# Side-chain changes in a minibinder against an Anthocerotibacteraceae resolvase

Target, a resolvase from Anthocerotibacteraceae (possibly a single domain): MPCYLGFDPGTVKCGLAAVRAGQVLVRAVVPMAEALPWVTQAVREFGMAGLVLGNQTGSRSWQVRLQTEFPELPIHLVDERYSSQEARLRYWDFYPARWQGWLPRSLRVVPTPYDDVVAVVLVERFLAQSTLSSV

Starting binder: RRRSRREALRLIARFARRDPRAARLARRALRARRPEILPASRRAKWTFVRHADGSLSVHGPRGRLHLDLRAFRFQ

Backbone model:
Amino acid sequence: MPCYLGFDPGTVKCGLAAVRAGQVLVRAVVPMAEALPWVTQAVREFGMAGLVLGNQTGSRSWQVRLQTEFPELPIHLVDERYSSQEARLRYWDFYPARWQGWLPRSLRVVPTPYDDVVAVVLVERFLAQSTLSSV
Amino acid sequence: RRRSRREALRLIARFARRDPRAARLARRALRARRPEILPASRRAKWTFVRHADGSLSVHGPRGRLHLDLRAFRFQ
């Protein structure tokens, strides 16, 4: 089963998620300075079939940089519109609510960075697109 | 190609690279046979949680990491 690496770059921190067969093997929030070393380690340990990146401003410079560092690693761009909003809802699947559990998810306040959850959402969008595409 | 705890330790070591105490706690957390929170001190910069489902969470000053160690085994 192929493993895909989701990557959500930010200014200070980034999100990373390794997903295989619909299961999240790894999710992480790391400093941006650690992003490329982390990607290198993940590709080595899991044998990534591709990296999934959102199509935001700046994504093309990241695509070029990643292709330079990993010329054999396919880079897939996905629509990231509303991905943060979706990740705020999905957050509670990974980090169960404590005092906010009585609120609908749309009304909850996410108390921590959630870049790792965004990375999961990006991979899930990619996989959903691939299932619907004719090859 | 079976997954090993060595692969998990390598990922954690990158996350905790400048703190040998975090590396020791990581090894202890990976070897734990039951749920455990390490260290017990609230002043610690690192928290390692071995969950009942066998997963591992690491929370540190520079970020966080979660590993589904069961999913490593079917590789």
């Amino acid at each position: 089963m192929p493993c895909y690496l989701g990557f959500d770059p930010g200014t200070v921190k980034c999100g990373l998620a390794a997903v295989r067969a619909g299961q999240v093997l790894v999710r992480a929030v790391v400093p941006m300075a650690e992003a490329l070393p982390w990607v290198t380690q993940a590709v080595r340990e899991f044998g990534m079939a591709g990296l999934v990146l959102g199509n935001q401003t700046g994504s093309r410079s990241w695509q070029v940089r990643l292709q330079t560092e990993f010329p054999e690693l396919p880079i897939h761009l996905v629509d990231e519109r509303y991905s943060s909003q979706e990740a705020r809802l999905r957050y509670w699947d990974f980090y169960p609510a404590r005092w906010q559990g009585w609120l609908p998810r749309s009304l909850r306040v996410v108390p921590t960075p959630y870049d790792d959850v965004v990375a999961v959402v990006l991979v899930e969008r990619f996989l959903a697109q691939s299932t619907l595409s004719s090859v | 190609r079976r997954r090993s705890r060595r692969e998990a330790l390598r990922l954690i070591a990158r996350f905790a690279r400048r703190d040998p105490r975090a590396a020791r706690l990581a090894r202890r957390a990976l070897r734990a046979r039951r749920p455990e929170i390490l260290p017990a001190s609230r002043r610690a910069k690192w928290t390692f949680v071995r969950h009942a489902d066998g997963s591992l969470s690491v929370h540190g000053p520079r970020g966080r990491l979660h590993l589904d160690l069961r999913a490593f085994r079917f590789q």

All structures and effects reported here were predicted by computation, not measured.

1. Leu11→Tyr + Leu65→Met seemed to leave predicted affinity intact. On the binder's first helix, Tyr11 kept leucine's contacts with target Gln41 and Phe46 but exchanged Trp38 for Val26 and Glu45. On the binder's fourth strand, Met65 left target Trp38 for Val26 and Ala28. Hydrophobic packing was apparently redistributed without net benefit, and the starting design remained the running best.

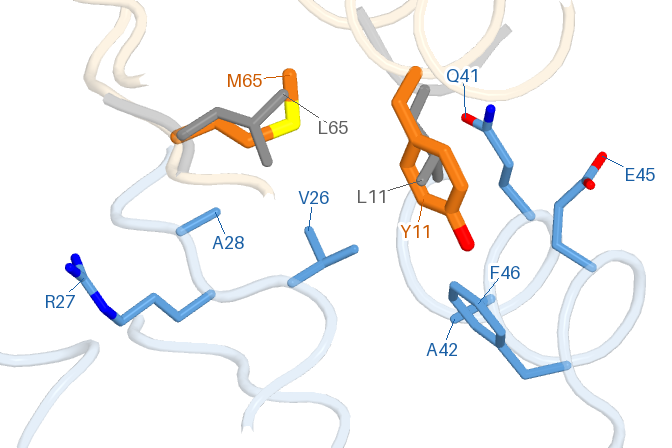
Leu11→Tyr + Leu65→Met near target Val26, Ala28, Gln41, Glu45 and Phe46, with old side chains gray, new ones orange and target residues blue. The close-ups each come from a single predicted structure, whose polar contacts are dashed; the description keeps to bonds found in a majority of the models.

2. The Arg62→Phe + Leu65→Tyr variant probably bound less strongly, according to the prediction, and was dropped. Binder loop residue Arg62 had rested against target Pro31, and Leu65 against Trp38. The variant could not be placed reliably, so crowding by either new ring was only a possible explanation.

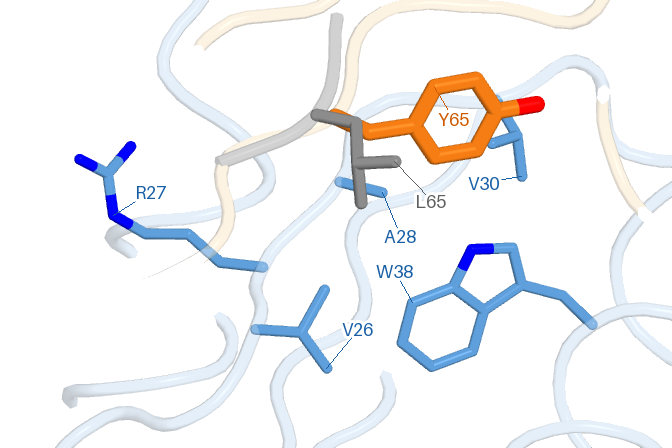
Leu65→Tyr with target Val26, Ala28, Val30 and Trp38.

3. Computationally, the binder carrying Arg64→His bound comparably to the running best. This strand residue kept its backbone pairing and packing with target Val29 and its hydrogen bond to Tyr95. Histidine lost the bonds to target Thr112 and Pro113 and replaced the Asp116 salt bridge with a hydrogen bond. A shorter polar side chain thus appeared sufficient, but it was not adopted here.

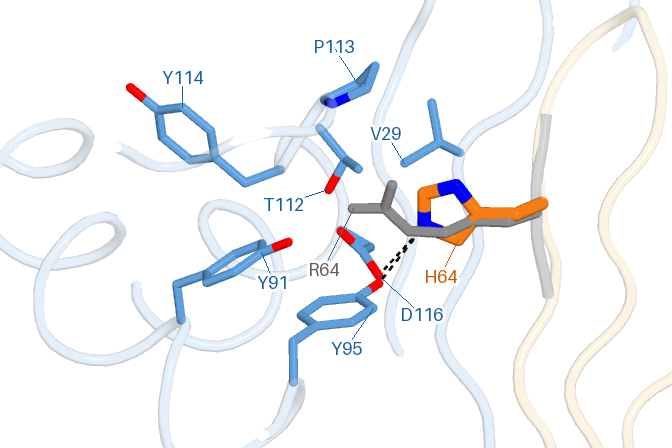
Arg64→His with target Val29, Tyr95, Thr112, Pro113 and Asp116.

4. The predicted binding call for Leu11→Met + Arg64→Glu + Leu67→Val was a loss, with no dependable placement on the target. Glu64 would put a negative charge where arginine had paired with target Asp116, a plausible source of repulsion. However, the binder's Leu11 packing and its Leu67 contact with target Val26 were also at stake, leaving the cause unresolved.

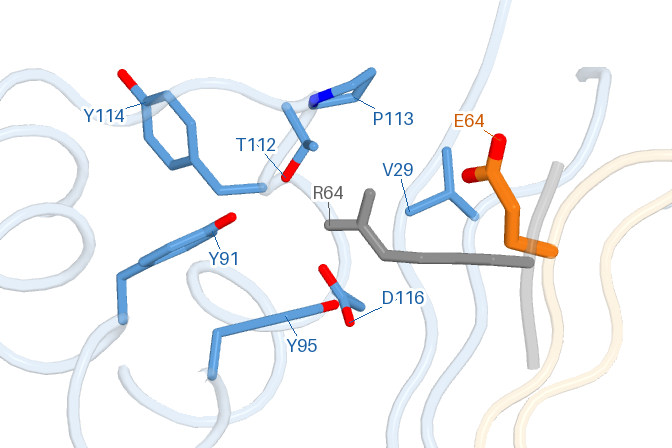
Arg64→Glu with target Val29, Tyr95 and Asp116.

5. Arg3→Asn + Glu7→Gln + Phe15→Lys seemed to diminish predicted affinity sharply, and the complex became uncertain. In the binder, Arg3 had lacked a steady partner, Glu7 had lain near the like charge of target Glu45, and Phe15 had covered target Val30. Putting charged lysine against that hydrophobic residue may have been costly, although it was not tested alone.

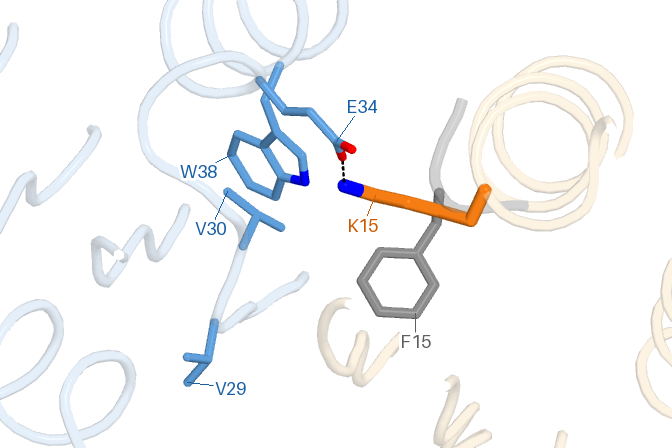
Phe15→Lys with target Val30, Glu34 and Trp38.

6. The Arg17→His + Asp68→Val + Gln75→Asp variant probably bound far less strongly, as computed, and had no credible bound arrangement. Binder Arg17 had formed a salt bridge with target Glu34, which a shorter, mostly neutral histidine would hardly reproduce. Asp68 had paired through its backbone with target Leu25, while Gln75 had only grazed Arg20 and Phe46. The effects could not be separated.

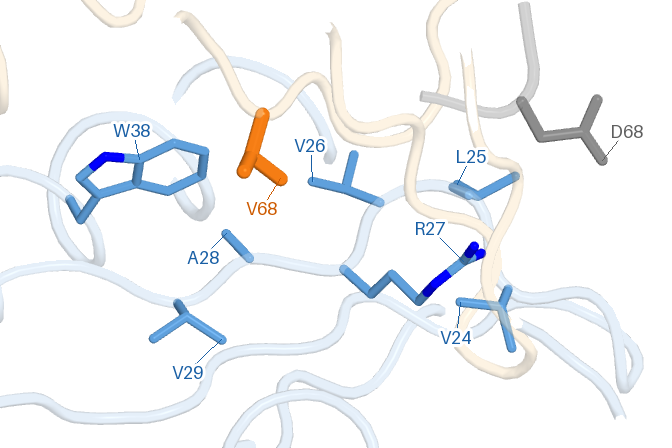
Asp68→Val, laid onto the earlier design's pose, with target Val24, Leu25 and Val26.

7. Computationally, the binder carrying Leu11→Lys + Asp68→Met bound very unfavorably compared with the running best, and its position was unresolved. Lysine would bring a charge to the aromatic patch of target Trp38 and Phe46, previously covered by leucine. Yet this design, like the preceding one, also replaced binder Asp68 beside target Leu25, so either change could have mattered.

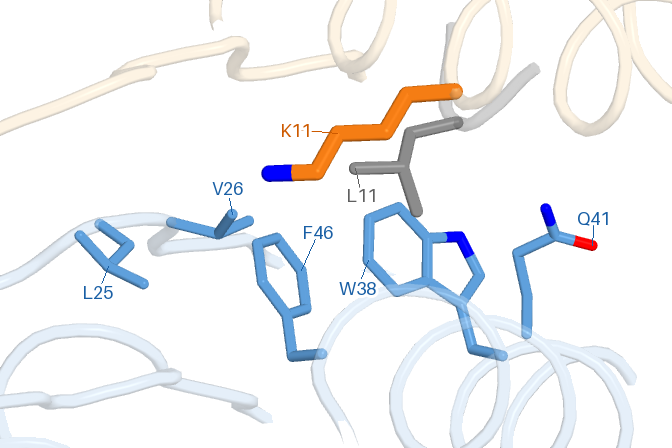
Leu11→Lys, laid onto the earlier design's pose, with target Trp38, Gln41 and Phe46.

8. The predicted binding call for Arg14→Ile was a gain, and this design became the running best. On the binder's first helix, isoleucine retained the packing against target Pro37 and Trp38 and added Gln41, which binder Arg10 now also touched. A compact hydrophobic side chain plausibly suited this largely nonpolar helical surface, at least in this sequence.

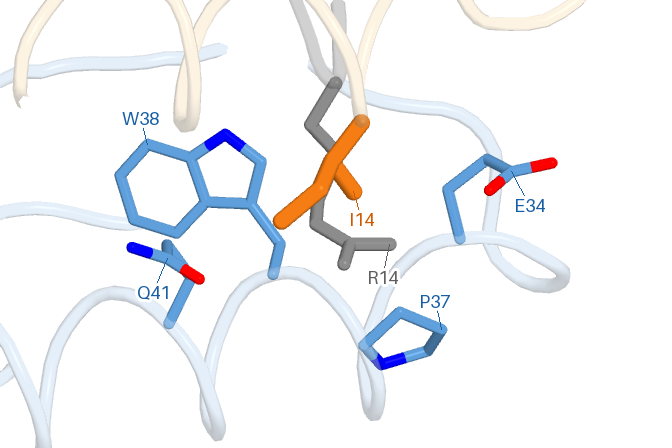
Arg14→Ile with target Pro37, Trp38 and Gln41.

9. Ser4→Thr + Arg64→His seemed to enhance predicted affinity, and both changes were carried forward. Binder loop position 4 made no stable target contact before or after. His64 kept the backbone pairing with target Val29, hydrogen-bonded to Tyr95 and Asp116, and packed against Asp116. Because histidine alone had made little difference in design 3, before Ile14 was present, neither change could be credited individually.

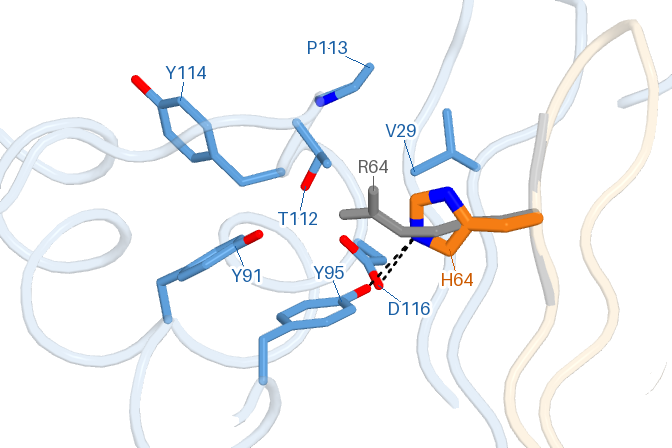
Arg64→His with target Val29, Tyr95 and Asp116.

10. The Glu7→Asn + Arg17→Gln + Leu65→Met variant probably bound as strongly as the running best in the model, and was not kept. Asn7 removed the like-charge pairing with target Glu45, whereas Gln17 reduced the salt bridge with target Glu34 to a hydrogen bond. Met65 added target Val26 to leucine's contacts with Ala28 and Trp38. The effects may have been small or may have canceled.

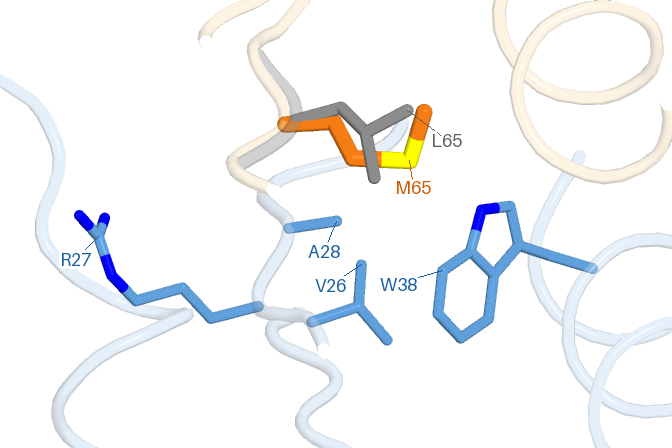
Leu65→Met with target Val26, Ala28 and Trp38.

11. Computationally, the binder carrying His64→Ala + Phe74→Trp + Gln75→Glu bound much less favorably than the running best and could not be positioned with confidence. Alanine could not supply histidine's side-chain hydrogen bonds to target Tyr95 and Asp116. At the binder's tail, Gln75 had touched target Arg20 and Phe46, while Phe74 had no regular partner. The lost hydrogen bonds were a plausible but unisolated cause.

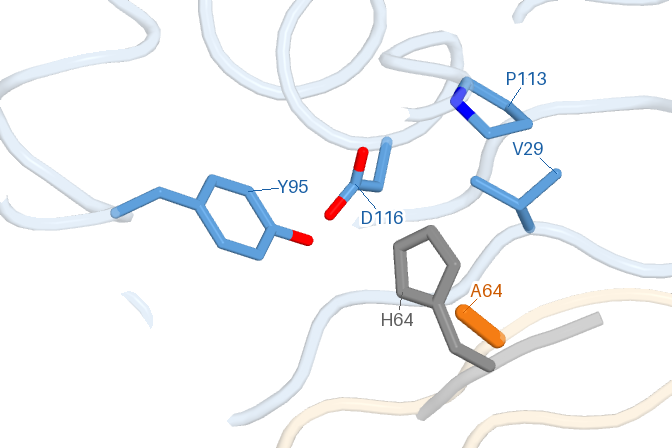
His64→Ala with target Val29, Tyr95 and Asp116.

12. The predicted binding call for Ile14→Arg was a large loss, so isoleucine stayed. The restored arginine still packed against target Pro37, Trp38 and Gln41, and even hydrogen-bonded to Gln41, but it approached the positive charge of target Arg44. Binder His64 also lost its hydrogen bond to target Tyr95. Charge repulsion in this arrangement may have contributed, although the contacts did not fully explain so large a drop.

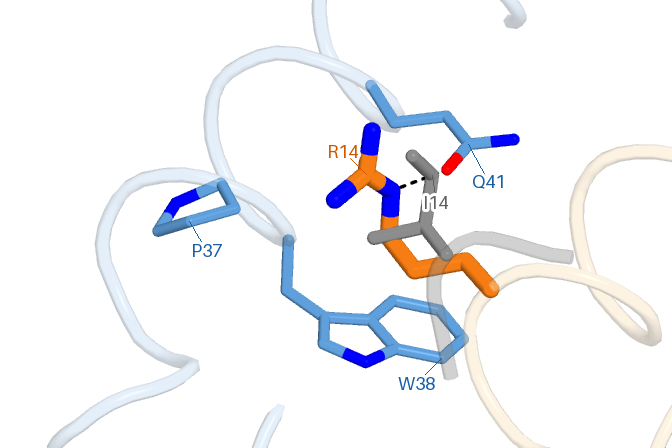
Ile14→Arg with target Pro37, Trp38 and Gln41.

13. Arg62→Asp + Leu67→Phe seemed to diminish predicted affinity greatly, leaving no trustworthy complex. In the running best, binder Arg62 packed against target Pro31 and formed a salt bridge with Glu34, while Leu67 lay against target Val26. Charge reversal in the loop and added bulk on the strand were both possible causes.

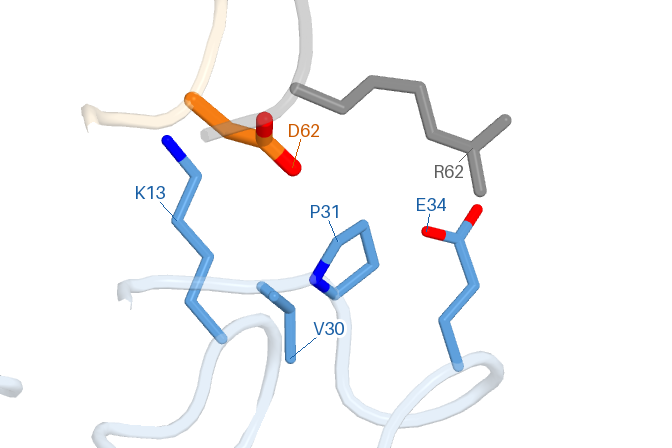
Arg62→Asp, laid onto the earlier design's pose, with target Pro31 and Glu34.

14. The Arg62→Asp variant probably bound far less strongly, by the same computation. Aspartate still touched target Pro31, but the salt bridge with Glu34 disappeared, as did the contact between binder Phe72 and target Leu25. This change was therefore damaging without Phe67, presumably because an acid was poorly suited to the neighborhood of Glu34.

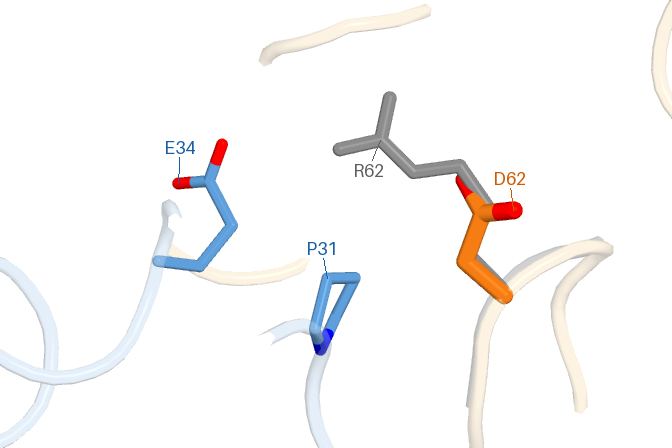
Arg62→Asp with target Pro31 and Glu34.

15. Computationally, the binder carrying Ile14→Asp + Leu65→Ile bound very poorly compared with the running best, with no reliable orientation. Short, charged aspartate would offer little of the nonpolar surface that isoleucine or the stem of arginine had presented to target Pro37 and Trp38. Branching at binder position 65 might also have disturbed packing against target Ala28 and Trp38.

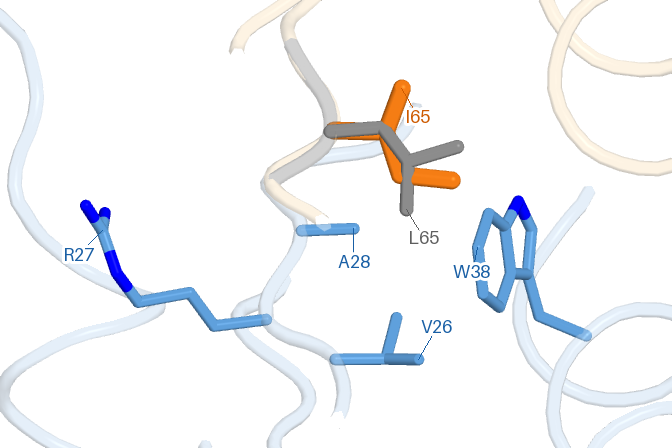
Leu65→Ile with target Val26, Ala28 and Trp38.

16. The predicted binding call for Arg3→Leu + Glu7→Ser + Ile14→Arg was a gain, and all were carried forward. Leu3 brought a previously unengaged binder loop position against target Phe46. Ser7 replaced the like-charge pairing with target Glu45 by a hydrogen bond. Arg14 packed against target Pro37, Trp38 and Gln41, this time without approaching Arg44. The gain came despite lost binder contacts from His64 to target Tyr95 and from Ala71 and Phe72 to target Leu25. Since Ile14→Arg alone had been harmful, Leu3, Ser7 or both presumably outweighed or relieved its cost.

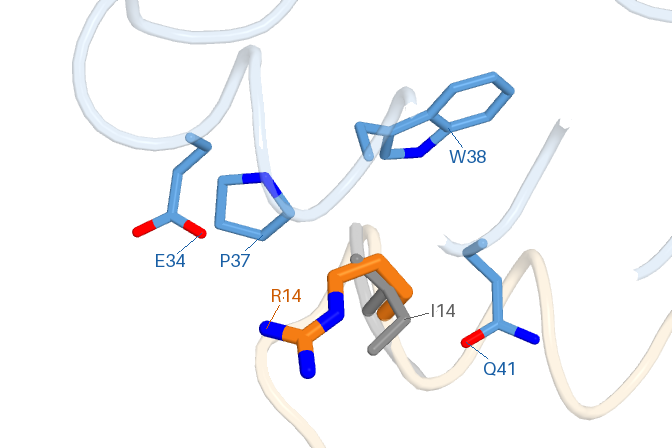
Ile14→Arg with target Pro37, Trp38 and Gln41.

17. Ile37→Val seemed to leave predicted affinity intact and was not retained. Neither side chain, on the binder's first strand, made a lasting target contact, consistent with little effect from removing a methyl group there.

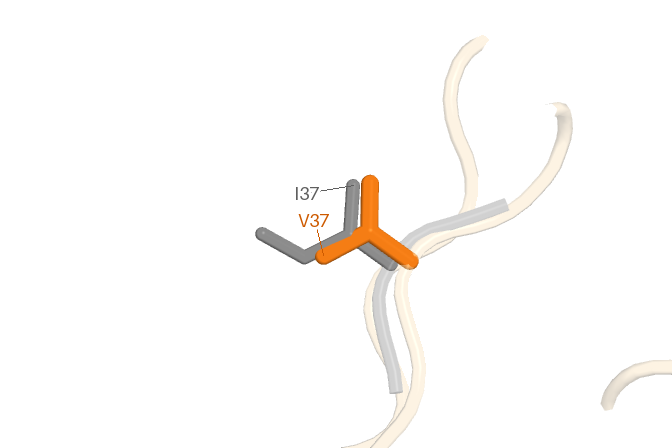
Ile37→Val, with no target residue close enough to be drawn.

18. The Arg43→Asn variant probably bound as strongly, according to the model, and the running best stood. This binder loop position had no steady target partner with either side chain, so its charge appeared dispensable.

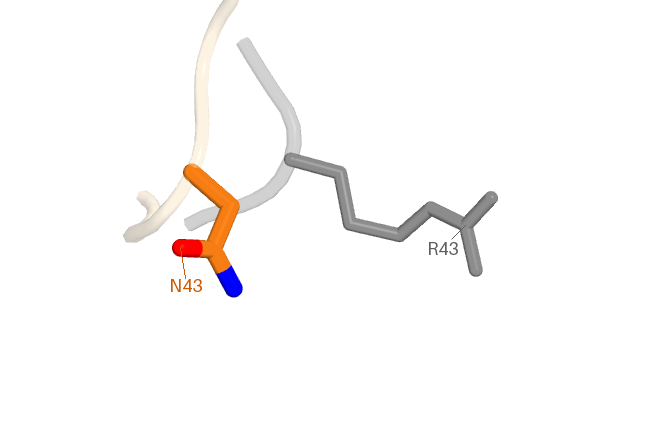
Arg43→Asn, with no target residue close enough to be drawn.

Design 16 was the best overall, with a confidently modelled interface and far better predicted binding than the start. It differed from the starting binder by Arg3→Leu + Ser4→Thr + Glu7→Ser + Arg64→His, position 14 having returned to arginine.

Final binder: RRLTRRSALRLIARFARRDPRAARLARRALRARRPEILPASRRAKWTFVRHADGSLSVHGPRGHLHLDLRAFRFQ

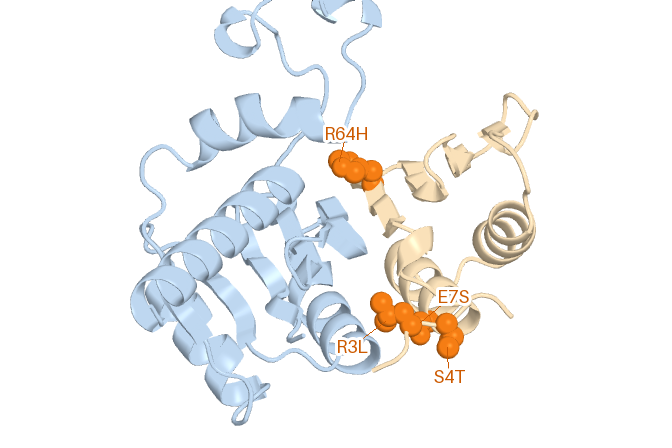
The whole final complex, with the target pale blue, the binder pale orange and side chains that differ from the start as orange spheres.

Overall, the predictions favored a binder strand whose positions 64, 66 and 68 paired through the backbone with target Val29, Arg27 and Leu25. Position 64 suited a hydrogen-bond donor, histidine or arginine, facing target Asp116. Hydrophobic binder residues covered the adjoining surface: Leu11 and Leu65 on Trp38, Phe15 on Val30, Leu67 and Phe72 on Val26, and Leu3 and Leu11 on Phe46. Binder position 14 appeared to need nonpolar length against target Pro37 and Trp38, with isoleucine preferred in direct comparisons and arginine acceptable alongside Leu3 and Ser7. Around the target's acidic residues, the best design placed Ser7 and Arg10 by Glu45, Arg17 by Glu34, and Arg62 on nearby Pro31.

The clearest feature to avoid was aspartate at binder position 62. The predictions also disfavored acids at binder positions 14 and 64, alanine at 64, lysine at 11 or 15, and replacement of Asp68, although these were tested only in combination with other changes.